# Mutating a nanobody against a copper amine oxidase N-terminal domain-containing protein

## The starting design and how it sits

The target is a copper amine oxidase N-terminal domain-containing protein from Anaerosphaera; the sequence used may be only one domain of it. The binder is a nanobody. Every structure and every outcome described here is computed, and none has been measured.

Target sequence: MKKKLFSLLLLFTLLLGISQPTNAQEPIKIWLNGEYLKTDVEPYIENNRTLVPVRVISENFGYEVLWDENSQKITIQDAEVHLELTIGITIAKGKSIDNKTLLLNLDEPAQIKNNRTFVPIRFIAEQFGVNVDWDGENRTVVIGDGYTKPTK

Starting nanobody sequence: QVQLVESGGGLVQAGGSLRLSCAASGFIFRIIRVRWYRQAPGKEREWVAAIRFFSGRKYYADSVKGRFTISRDNAKNTVYLQMNSLKPEDTAVYYCNVKDKISESSFAEYWGQGTQVTVSA

Modelled complex:
Amino acid sequence: MKKKLFSLLLLFTLLLGISQPTNAQEPIKIWLNGEYLKTDVEPYIENNRTLVPVRVISENFGYEVLWDENSQKITIQDAEVHLELTIGITIAKGKSIDNKTLLLNLDEPAQIKNNRTFVPIRFIAEQFGVNVDWDGENRTVVIGDGYTKPTK
Amino acid sequence: QVQLVESGGGLVQAGGSLRLSCAASGFIFRIIRVRWYRQAPGKEREWVAAIRFFSGRKYYADSVKGRFTISRDNAKNTVYLQMNSLKPEDTAVYYCNVKDKISESSFAEYWGQGTQVTVSA
């Protein structure tokens, strides 16, 4: 009885060939402004929102990114742009050039995962003024221009 | 090597107009943004205007809003600063600053030599 069950289990495994899809087979990639980002920081989906690593993306747009551990605040800035996000908070602060504070809504709070800060991709689209898209076939978050679907 | 050349400066009476150009030569990989700065004698260099290339968004210091317009011509790798309703306090050397993305994780910043703008009363 046990020998037949073991043999049958082995045969089912081979016949079905449908082992569980492995999560490590196809990591989510980031296309950013003409190239794939070479990073170990992977986007993820939470509550039907795509969350993206804010530092690597912001720096690729040429912004300075500052982290304050005490206030749990990330600052994204240049001479003409100033944005502040606080971990766990869905309201970000922007400053206009004339130093007026703007309140900016996030679809999901800024959050830390694997020692990286993540934000909704909509925040990137709105605040950086760029198009964003999702290529489900190639599991790629598309930010900006120049993306052509792979034909492999 | 990238070289930036500003031009279009000169002497103009108050209320007049000038158009500054910032032209880049040499190999430009991918411009992230261009800024105009100015420096009056005895003063700190101050930011004037910027254009971010991916979005096309334009930004201006309060002192020039409504009078100055930044624009670009991608075919010529040239950025312009149209300066209208000029005032004596706009007298300065004007500089362009270009941030270029030269690799996946590297940037270069270039400065021009400046062009003099003098606005007489």
């Amino acid at each position: 009885m046990k020998k037949k069950l073991f043999s049958l289990l082995l045969l089912f495994t081979l016949l079905l060939g449908i082992s569980q899809p492995t999560n490590a087979q196809e990591p989510i990639k980031i296309w950013l402004n003409g190239e794939y980002l070479k990073t170990d920081v992977e986007p993820y989906i939470e509550n039907n929102r795509t969350l993206v690593p804010v530092r690597v993306i912001s720096e690729n747009f040429g912004y300075e990114v500052l982290w304050d551990e005490n206030s749990q605040k990330i600052t994204i800035q240049d001479a003409e742009v100033h944005l502040e996000l606080t971990i766990g908070i869905t309201i970000a602060k922007g400053k206009s050039i004339d130093n007026k504070t703007l309140l900016l809504n996030l679809d999901e709070p800024a959050q830390i995962k694997n020692n990286r800060t993540f934000v909704p991709i909509r925040f990137i689209a709105e605040q950086f003024g760029v198009n964003v898209d999702w290529d489900g076939e190639n599991r790629t978050v598309v930010i900006g221009d120049g993306y052509t679907k792979p034909t492999k | 090597q990238v070289q930036l050349v500003e031009s279009g400066g000169g002497l103009v009476q108050a209320g007049g107009s000038l158009r500054l150009s910032c032209a880049a030569s040499g190999f430009i990989f991918r411009i992230i943004r261009v800024r105009w700065y100015r420096q009056a004698p005895g003063k700190e260099r101050e930011w004037v205007a910027a254009i971010r290339f991916f979005s096309g968004r334009k930004y201006y210091a309060d002192s020039v809003k409504g009078r100055f317009t930044i624009s670009r011509d991608n075919a010529k790798n040239t950025v312009y600063l149209q300066m209208n309703s000029l005032k004596p306090e706009d007298t300065a050397v004007y500089y362009c600053n270009v941030k270029d993305k030269i690799s996946e994780s590297s940037f270069a910043e270039y400065w021009g030599q400046g062009t003099q703008v003098t606005v007489s009363a």

Residues are numbered sequentially along each chain. In the modelled complex, the binder meets a surface with an acidic centre, formed by target residues D78 and E80. Three binder arginines reach it: R33 and R35 from CDR1 and R52 from CDR2. R52 also hydrogen-bonds to Y63 and to the backbone of F61. Beside them, binder W47, A50 and Y59 lie against E80, with Y59 also touching V81.

The rest of CDR2 spreads outward. F54 rests on target N33 and F61, S55 on G129, and R57 hydrogen-bonds to the backbone of E126 and Q127. In CDR3, K99 reaches the backbone of G62, K101 pairs with E35, E104 bonds to the backbone of K38, and F107 covers E59, N60 and G62. In CDR1, R30 bonds to the backbone of N33. One blemish is binder D62, which sits near the equally negative D98.

Each step below introduces mutations into the reference, the best design so far. The starting design is the first reference.

## F54Y and Y59S

The first step combines F54Y and Y59S, and the pair scores far below the reference in silico. F54 lies on target N33 and F61, and Y59 on E80 and V81. The model gives no dependable placement for the mutant. Y59S removes an aromatic ring and F54Y adds a polar hydroxyl, so lost contact area at 59 is a plausible cause, but the two effects are not separated. The reference is unchanged.

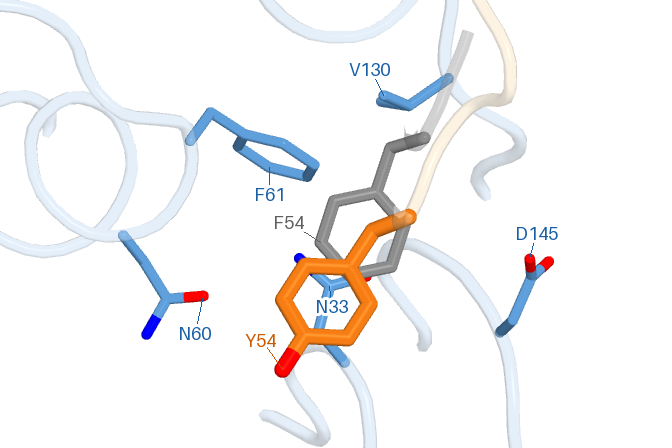
Close-up of F54Y, with the old side chain in gray, the new one in orange and target residues including N33, N60 and F61 in blue. Only one of the repeated predictions is pictured each time, with dashes for its possible hydrogen bonds; the description keeps to bonds found in a majority of the models.

## R30E, F54L and Y59P

This step joins R30E, F54L and Y59P. The predicted effect is strongly negative, and the starting design remains the reference. R30 bonds to the backbone of target N33, while F54 and Y59 supply the aromatic contacts already described. No trustworthy pose emerges. R30E reverses a charge and Y59P replaces an aromatic residue with a rigid one; either could contribute, and the result cannot tell them apart.

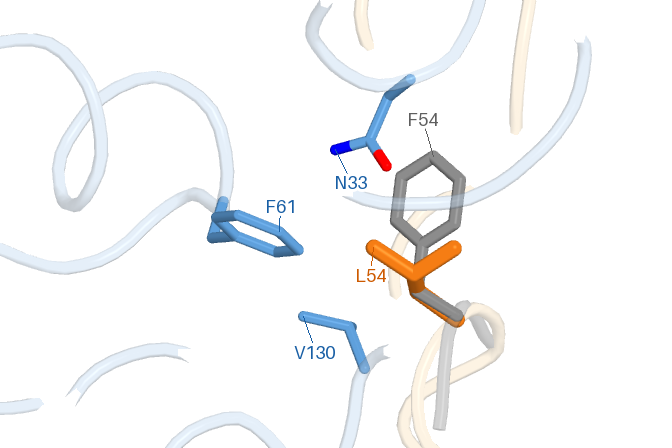
Close-up of F54L, laid onto the earlier design's pose, near target N33, F61 and V130.

## I32R, Y59F and F107Y

Here I32R, Y59F and F107Y are made together, and the triple mutant ranks far lower than the reference, which stays in place. I32 only grazes target N60, F61 and G62, whereas F107 lies firmly over E59, N60 and G62. The mutant's binding mode is unresolved. Y59F and F107Y both keep an aromatic ring, so the long, charged side chain of I32R may be the more disruptive change, though this is not isolated.

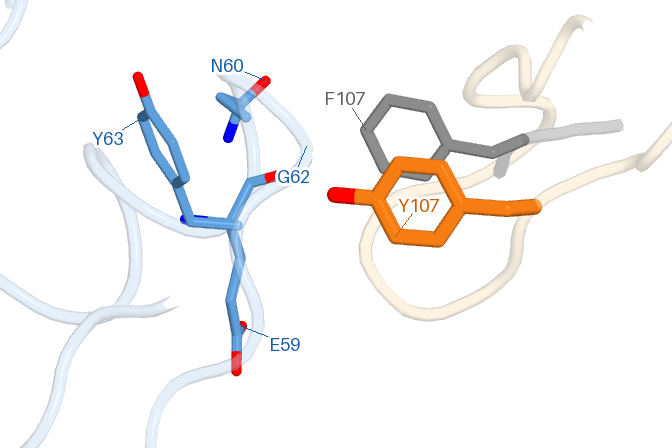
Close-up of F107Y, laid onto the earlier design's pose, near target E59, N60, G62 and Y63.

## R52L, Y59I and E104L

R52L, Y59I and E104L form the next combination, which underperforms the reference in silico by a plain margin and is not kept. R52 has the richest set of contacts in the interface: salt bridges with target D78 and E80 and hydrogen bonds at F61 and Y63. E104 bonds to the backbone of K38. Leucine can form neither kind of polar contact through its side chain, which probably hurts, although the new arrangement is not reliably modelled.

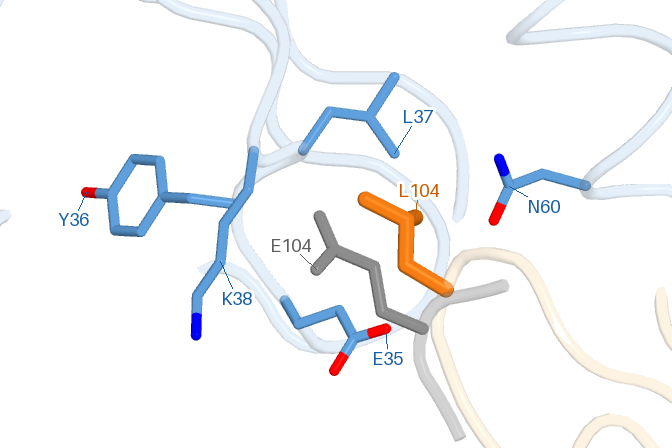
Close-up of E104L, laid onto the earlier design's pose, near target E35, Y36, L37, K38 and N60.

## R35L and S55D

With R35L and S55D, the design is predicted to be badly damaged, and the reference stands. R35 forms salt bridges with target D78 and E80; S55 touches G129. The model does not settle on a pose for the pair. R35L leaves acidic residues without one of their positive partners, a likely cost, but S55D also adds a negative charge and its share is unknown.

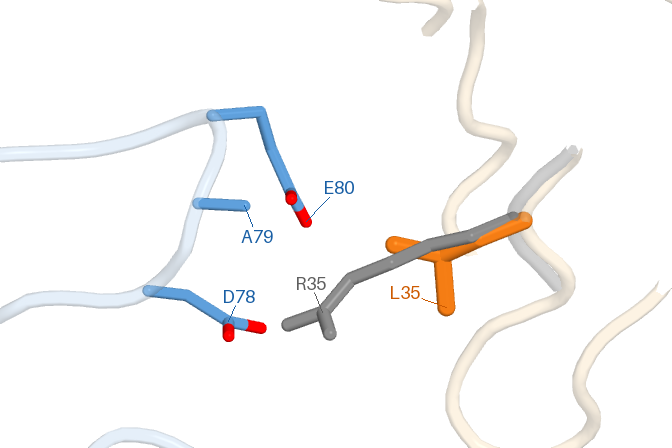
Close-up of R35L, laid onto the earlier design's pose, near target D78, A79 and E80.

## S55E and R57L

S55E and R57L are tested together and score far below the reference, so neither is carried forward. The side chain of R57 hydrogen-bonds to the backbone of target E126 and Q127, while S55 makes a small contact with G129. The mutant's pose is too uncertain to read. Leucine cannot replace R57's hydrogen bonds, which may explain part of the loss; the larger, charged E55 may add to it.

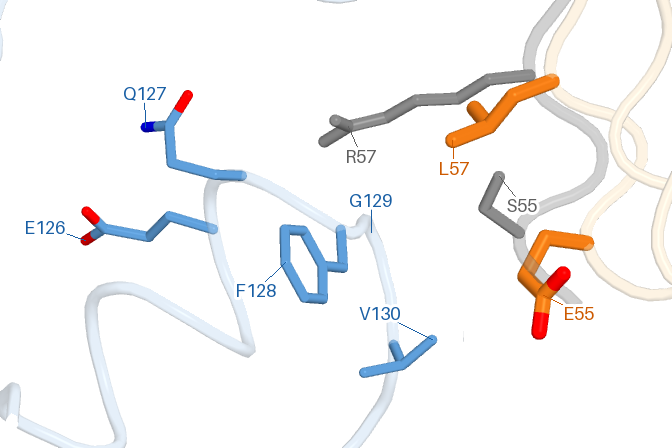
Close-up of R57L and S55E, laid onto the earlier design's pose, near target E126, Q127, F128, G129 and V130.

## F54I, E104Q and F107H

F54I, E104Q and F107H enter together, and the triple mutant outperforms the reference in silico. It becomes the new reference. I54 keeps the contacts with target N33 and F61. Q104 now touches E35, L37 and K38 and hydrogen-bonds to the backbone of Y36 and K38. H107 gives up some coverage but bonds to the backbone of E59. Elsewhere, R30 gains a salt bridge with D145. Removing E104's negative charge near target E35 may help, although the three mutations share the credit.

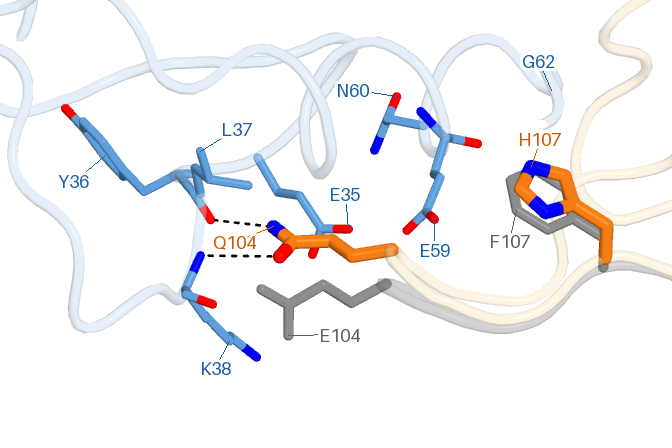
Close-up of E104Q and F107H near target E35, Y36, L37, K38, E59, N60 and G62.

## R30K and R33L

R30K and R33L together rank lower than the reference, a plain loss, and are dropped. K30 keeps the salt bridge with target D145 but not the bond to the backbone of N33. L33 has no lasting contact where R33 had paired with D78. Nearby, R35 loses its salt bridge with D78 and R52 its salt bridge with E80. This broader weakening of charge pairing at the acidic centre is the likeliest reason.

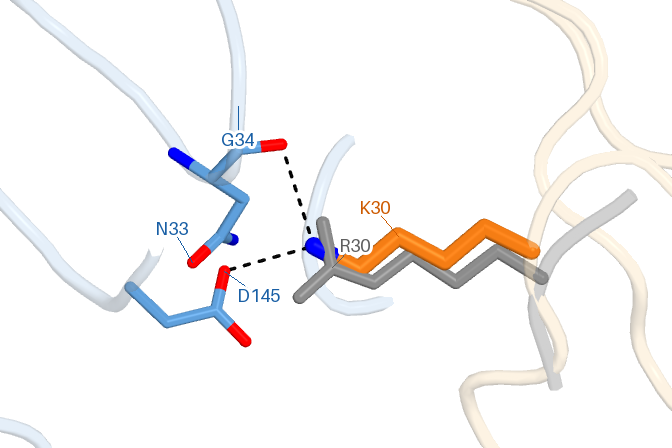
Close-up of R30K near target N33, G34 and D145.

## R35M, R52L and K99R

The combination of R35M, R52L and K99R is predicted to be highly damaging, and the reference is retained. R35 and R52 both pair with target D78 and E80, while K99 bonds to the backbone of G62. No firm pose is available for the mutant. K99R preserves positive charge, so the loss of two arginines facing acidic residues is the more natural suspect.

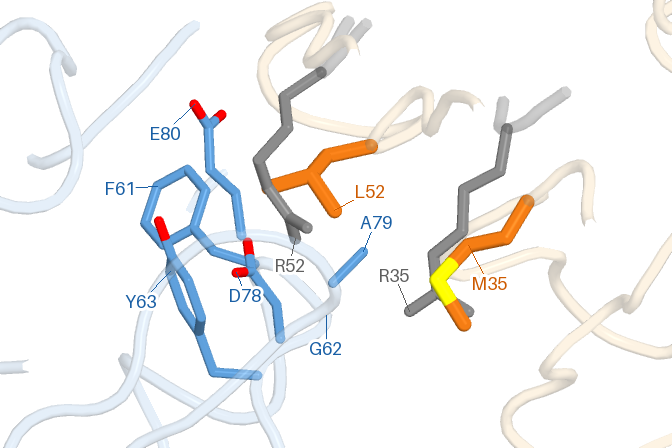
Close-up of R52L and R35M near target F61, G62, Y63, D78, A79 and E80.

## R30S and H107F

R30S and H107F leave the predicted ranking essentially level, and the reference does not change. S30 has no steady partner, so the contacts with target N33 and D145 disappear. F107 regains its cover over E59, N60 and G62 but loses the histidine's hydrogen bond. Binder K65 also gains a salt bridge with D98. Gains and losses may cancel; the contacts alone cannot prove it.

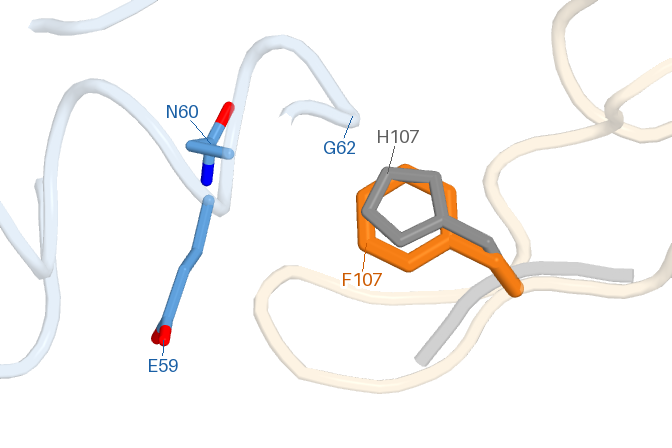
Close-up of H107F near target E59, N60 and G62.

## I28T and I32L

I28T and I32L are predicted to be advantageous together, and both pass into the new reference. Position 28 has no steady target contact before or after. L32, by contrast, now rests on target F61, which I32 only grazed. K99 gains a salt bridge with D78, although R30 loses its own with D145 and H107 its contact with N60. Better nonpolar contact at F61 is a reasonable explanation, with I28T's contribution unresolved.

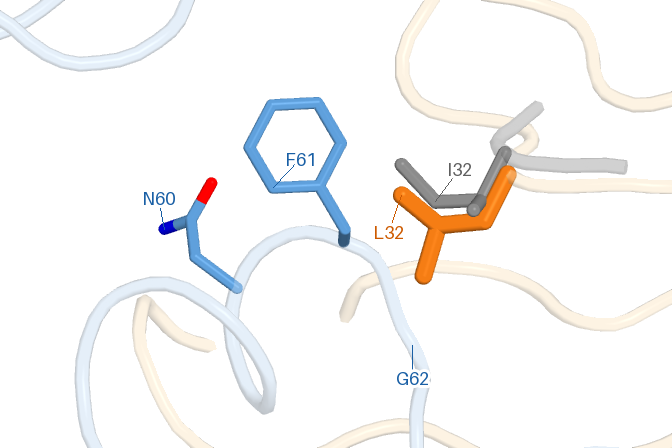
Close-up of I32L near target N60, F61 and G62.

## R30P, L32I and R33V

R30P, L32I and R33V produce a design that scores far below the reference and is set aside. L32I restores the starting residue, giving up leucine's contact with target F61, and R33V removes a salt bridge with D78. R30 has no steady contact to lose. The mutant cannot be placed with confidence. Proline's rigidity may disturb CDR1, but the contacts do not identify the cause.

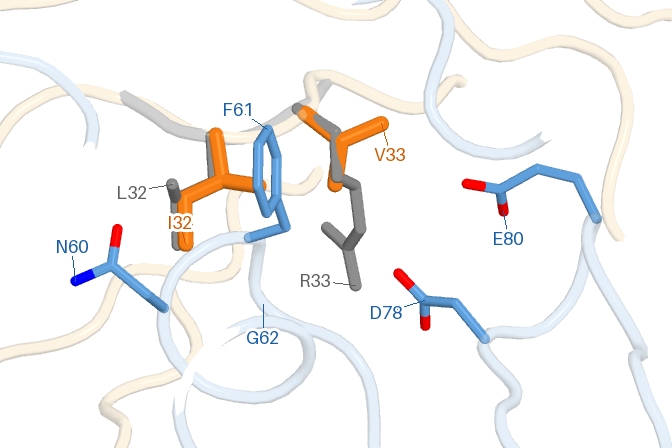
Close-up of L32I and R33V, laid onto the earlier design's pose, near target N60, F61, G62, D78 and E80.

## R33D, S55G and Y59W

For R33D, S55G and Y59W, the predicted effect is strongly negative, so the reference persists. R33 pairs with target D78, S55 touches G129, and Y59 lies against E80 and V81. The modelled pose is not reliable. R33D puts a negative charge where the target is already negative, and repulsion is a likely contributor; the other two mutations remain untested on their own.

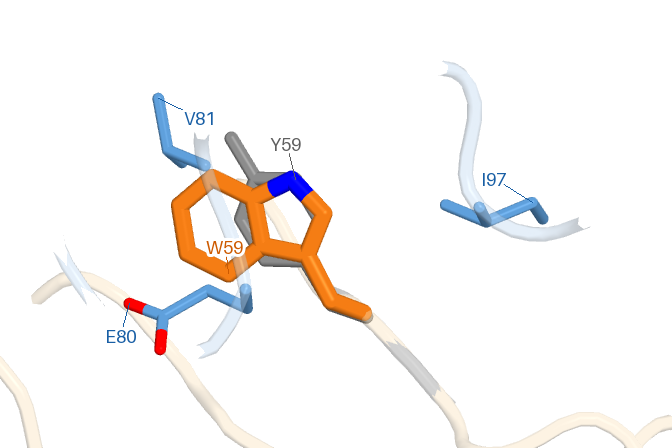
Close-up of Y59W, laid onto the earlier design's pose, near target E80, V81 and I97.

## L32V and K101G

L32V and K101G, introduced as a pair, rank far lower than the reference and are rejected. L32 rests on target F61, and K101 both touches N60 and hydrogen-bonds to it. The model leaves the new contacts undefined. Valine is smaller than leucine, and glycine has no side chain to replace lysine's, so lost contact at both positions is a plausible explanation.

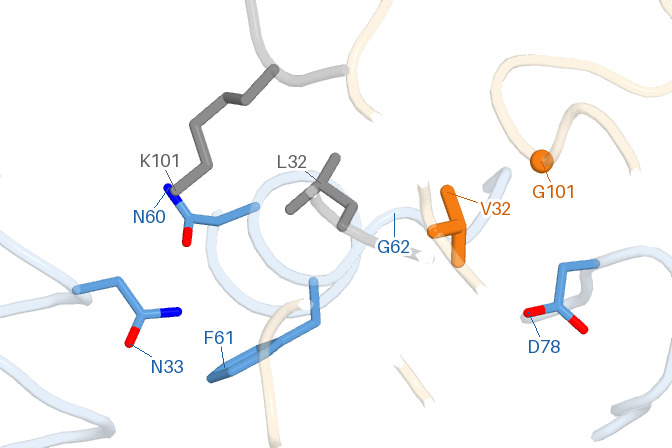
Close-up of L32V and K101G near target N33, N60, F61, G62 and D78.

## R30S, S55I and S105G

R30S, S55I and S105G together underperform the reference in silico by a large margin, leaving it in place. S55 touches target G129 and S105 touches E59, while R30 has no steady contact. The mutant has no well-defined pose. R30S was neutral alongside H107F, so the bulkier, nonpolar I55 draws suspicion, but S105G is also present and the cause stays open.

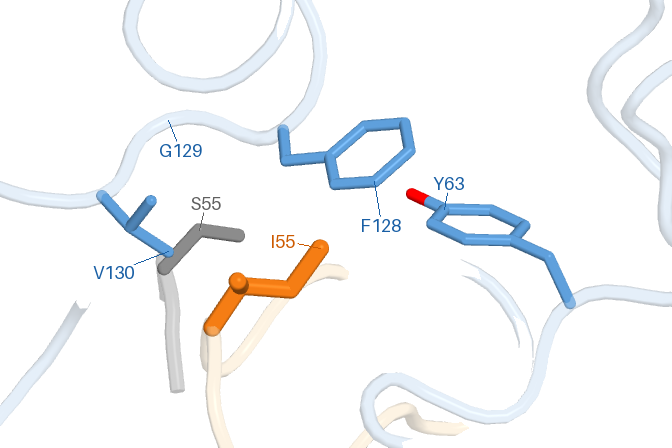
Close-up of S55I near target Y63, F128, G129 and V130.

## R33V, S55G and S105G

R33V, S55G and S105G score above the reference as a set, and all three are adopted. V33 merely skims target D78 and E80, and G55 has only slight contact with G129 and V130. G105 uses its backbone to hydrogen-bond to N60, while R30 and K101 each gain a salt bridge with E35. These new polar contacts may outweigh the loss of R33's salt bridge. R33V and S55G each appeared in failed combinations, so context clearly matters.

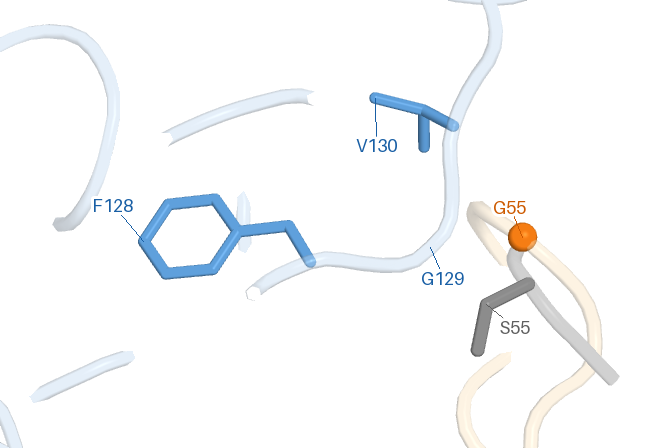
Close-up of S55G near target F128, G129 and V130.

## R35Y and G55N

R35Y and G55N are predicted to be severely damaging, and the reference holds. This time the pose is clear. Y35 still touches target D78 and A79, but R35's salt bridges with D78 and E80 are gone, and R52 also loses its pairing with E80. N55 gains a hydrogen bond to the backbone of F128, evidently not enough to compensate. Tyrosine's lack of positive charge is the likely problem.

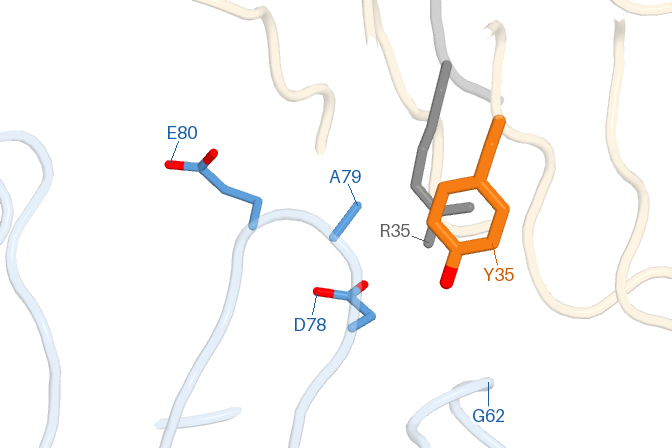
Close-up of R35Y near target G62, D78, A79 and E80.

## R30N, G55W and H107K

R30N, G55W and H107K yield a design that ranks far below the reference, and none is retained. R30 forms a salt bridge with target E35, which neutral asparagine cannot. G55 and H107 have only faint contacts, with G129 and V130 and with G62 respectively. No settled pose is predicted. Tryptophan's bulk at 55 may also be hard to fit, but the three effects are inseparable.

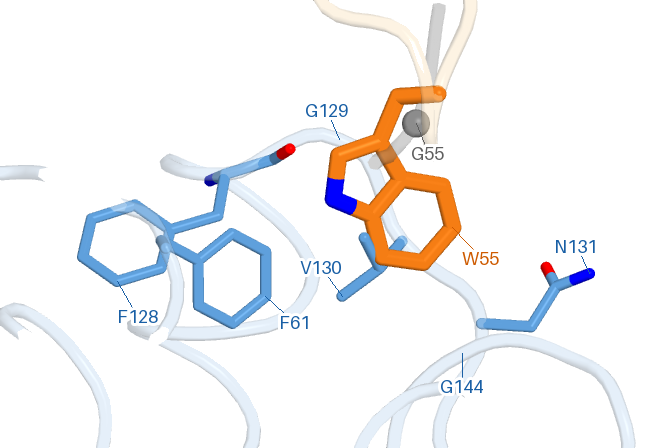
Close-up of G55W, laid onto the earlier design's pose, near target F61, F128, G129, V130, N131 and G144.

## The final design

The best design overall is the reference that carries R33V, S55G and S105G on top of the earlier accepted mutations. Relative to the start, it contains I28T, I32L, R33V, F54I, S55G, E104Q, S105G and F107H. It is predicted to rank far above the starting design, with a confidently modelled interface.

Final nanobody sequence: QVQLVESGGGLVQAGGSLRLSCAASGFTFRILVVRWYRQAPGKEREWVAAIRFIGGRKYYADSVKGRFTISRDNAKNTVYLQMNSLKPEDTAVYYCNVKDKISQGSHAEYWGQGTQVTVSA

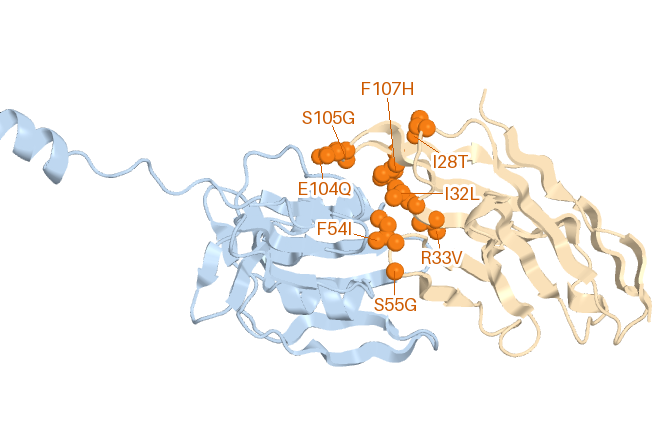
The whole final complex, with the target in pale blue, the binder in pale orange and the side chains that differ from the start as orange spheres.

## What this target wants from a binder

The predictions favor positive charge facing target D78 and E80. Binder R35 and R52 carry this role in the final design, joined by K99 at D78. Every replacement of R35 (L, M or Y) and both trials of R52L fall below the reference, always alongside other mutations. Position 33 is more flexible: valine is accepted in one context, while aspartate, which adds negative charge, appears only in a failed combination.

Around this centre, the predictions favor nonpolar contact with target F61, from L32 and I54. Y59 is best kept: S, P, F, I and W all appear in losing designs, though never alone. R57 also merits keeping for its bonds to the backbone of E126 and Q127.

Near target E35 and K38, a neutral, polar Q104 fits better than the tested leucine, and K101 offers useful positive charge. Small residues suit position 55, where D, E, I, N and W all occur in failed combinations. G105 can bond to N60 through its backbone. Position 107 accepts histidine or phenylalanine in some contexts, and its final contact is slight.

What to avoid, on these predictions, is stripping charge from the arginines at the acidic centre, adding negative charge beside it, or placing bulk at position 55. Because the mutations were tested in groups, these remain preferences to test singly, not rules.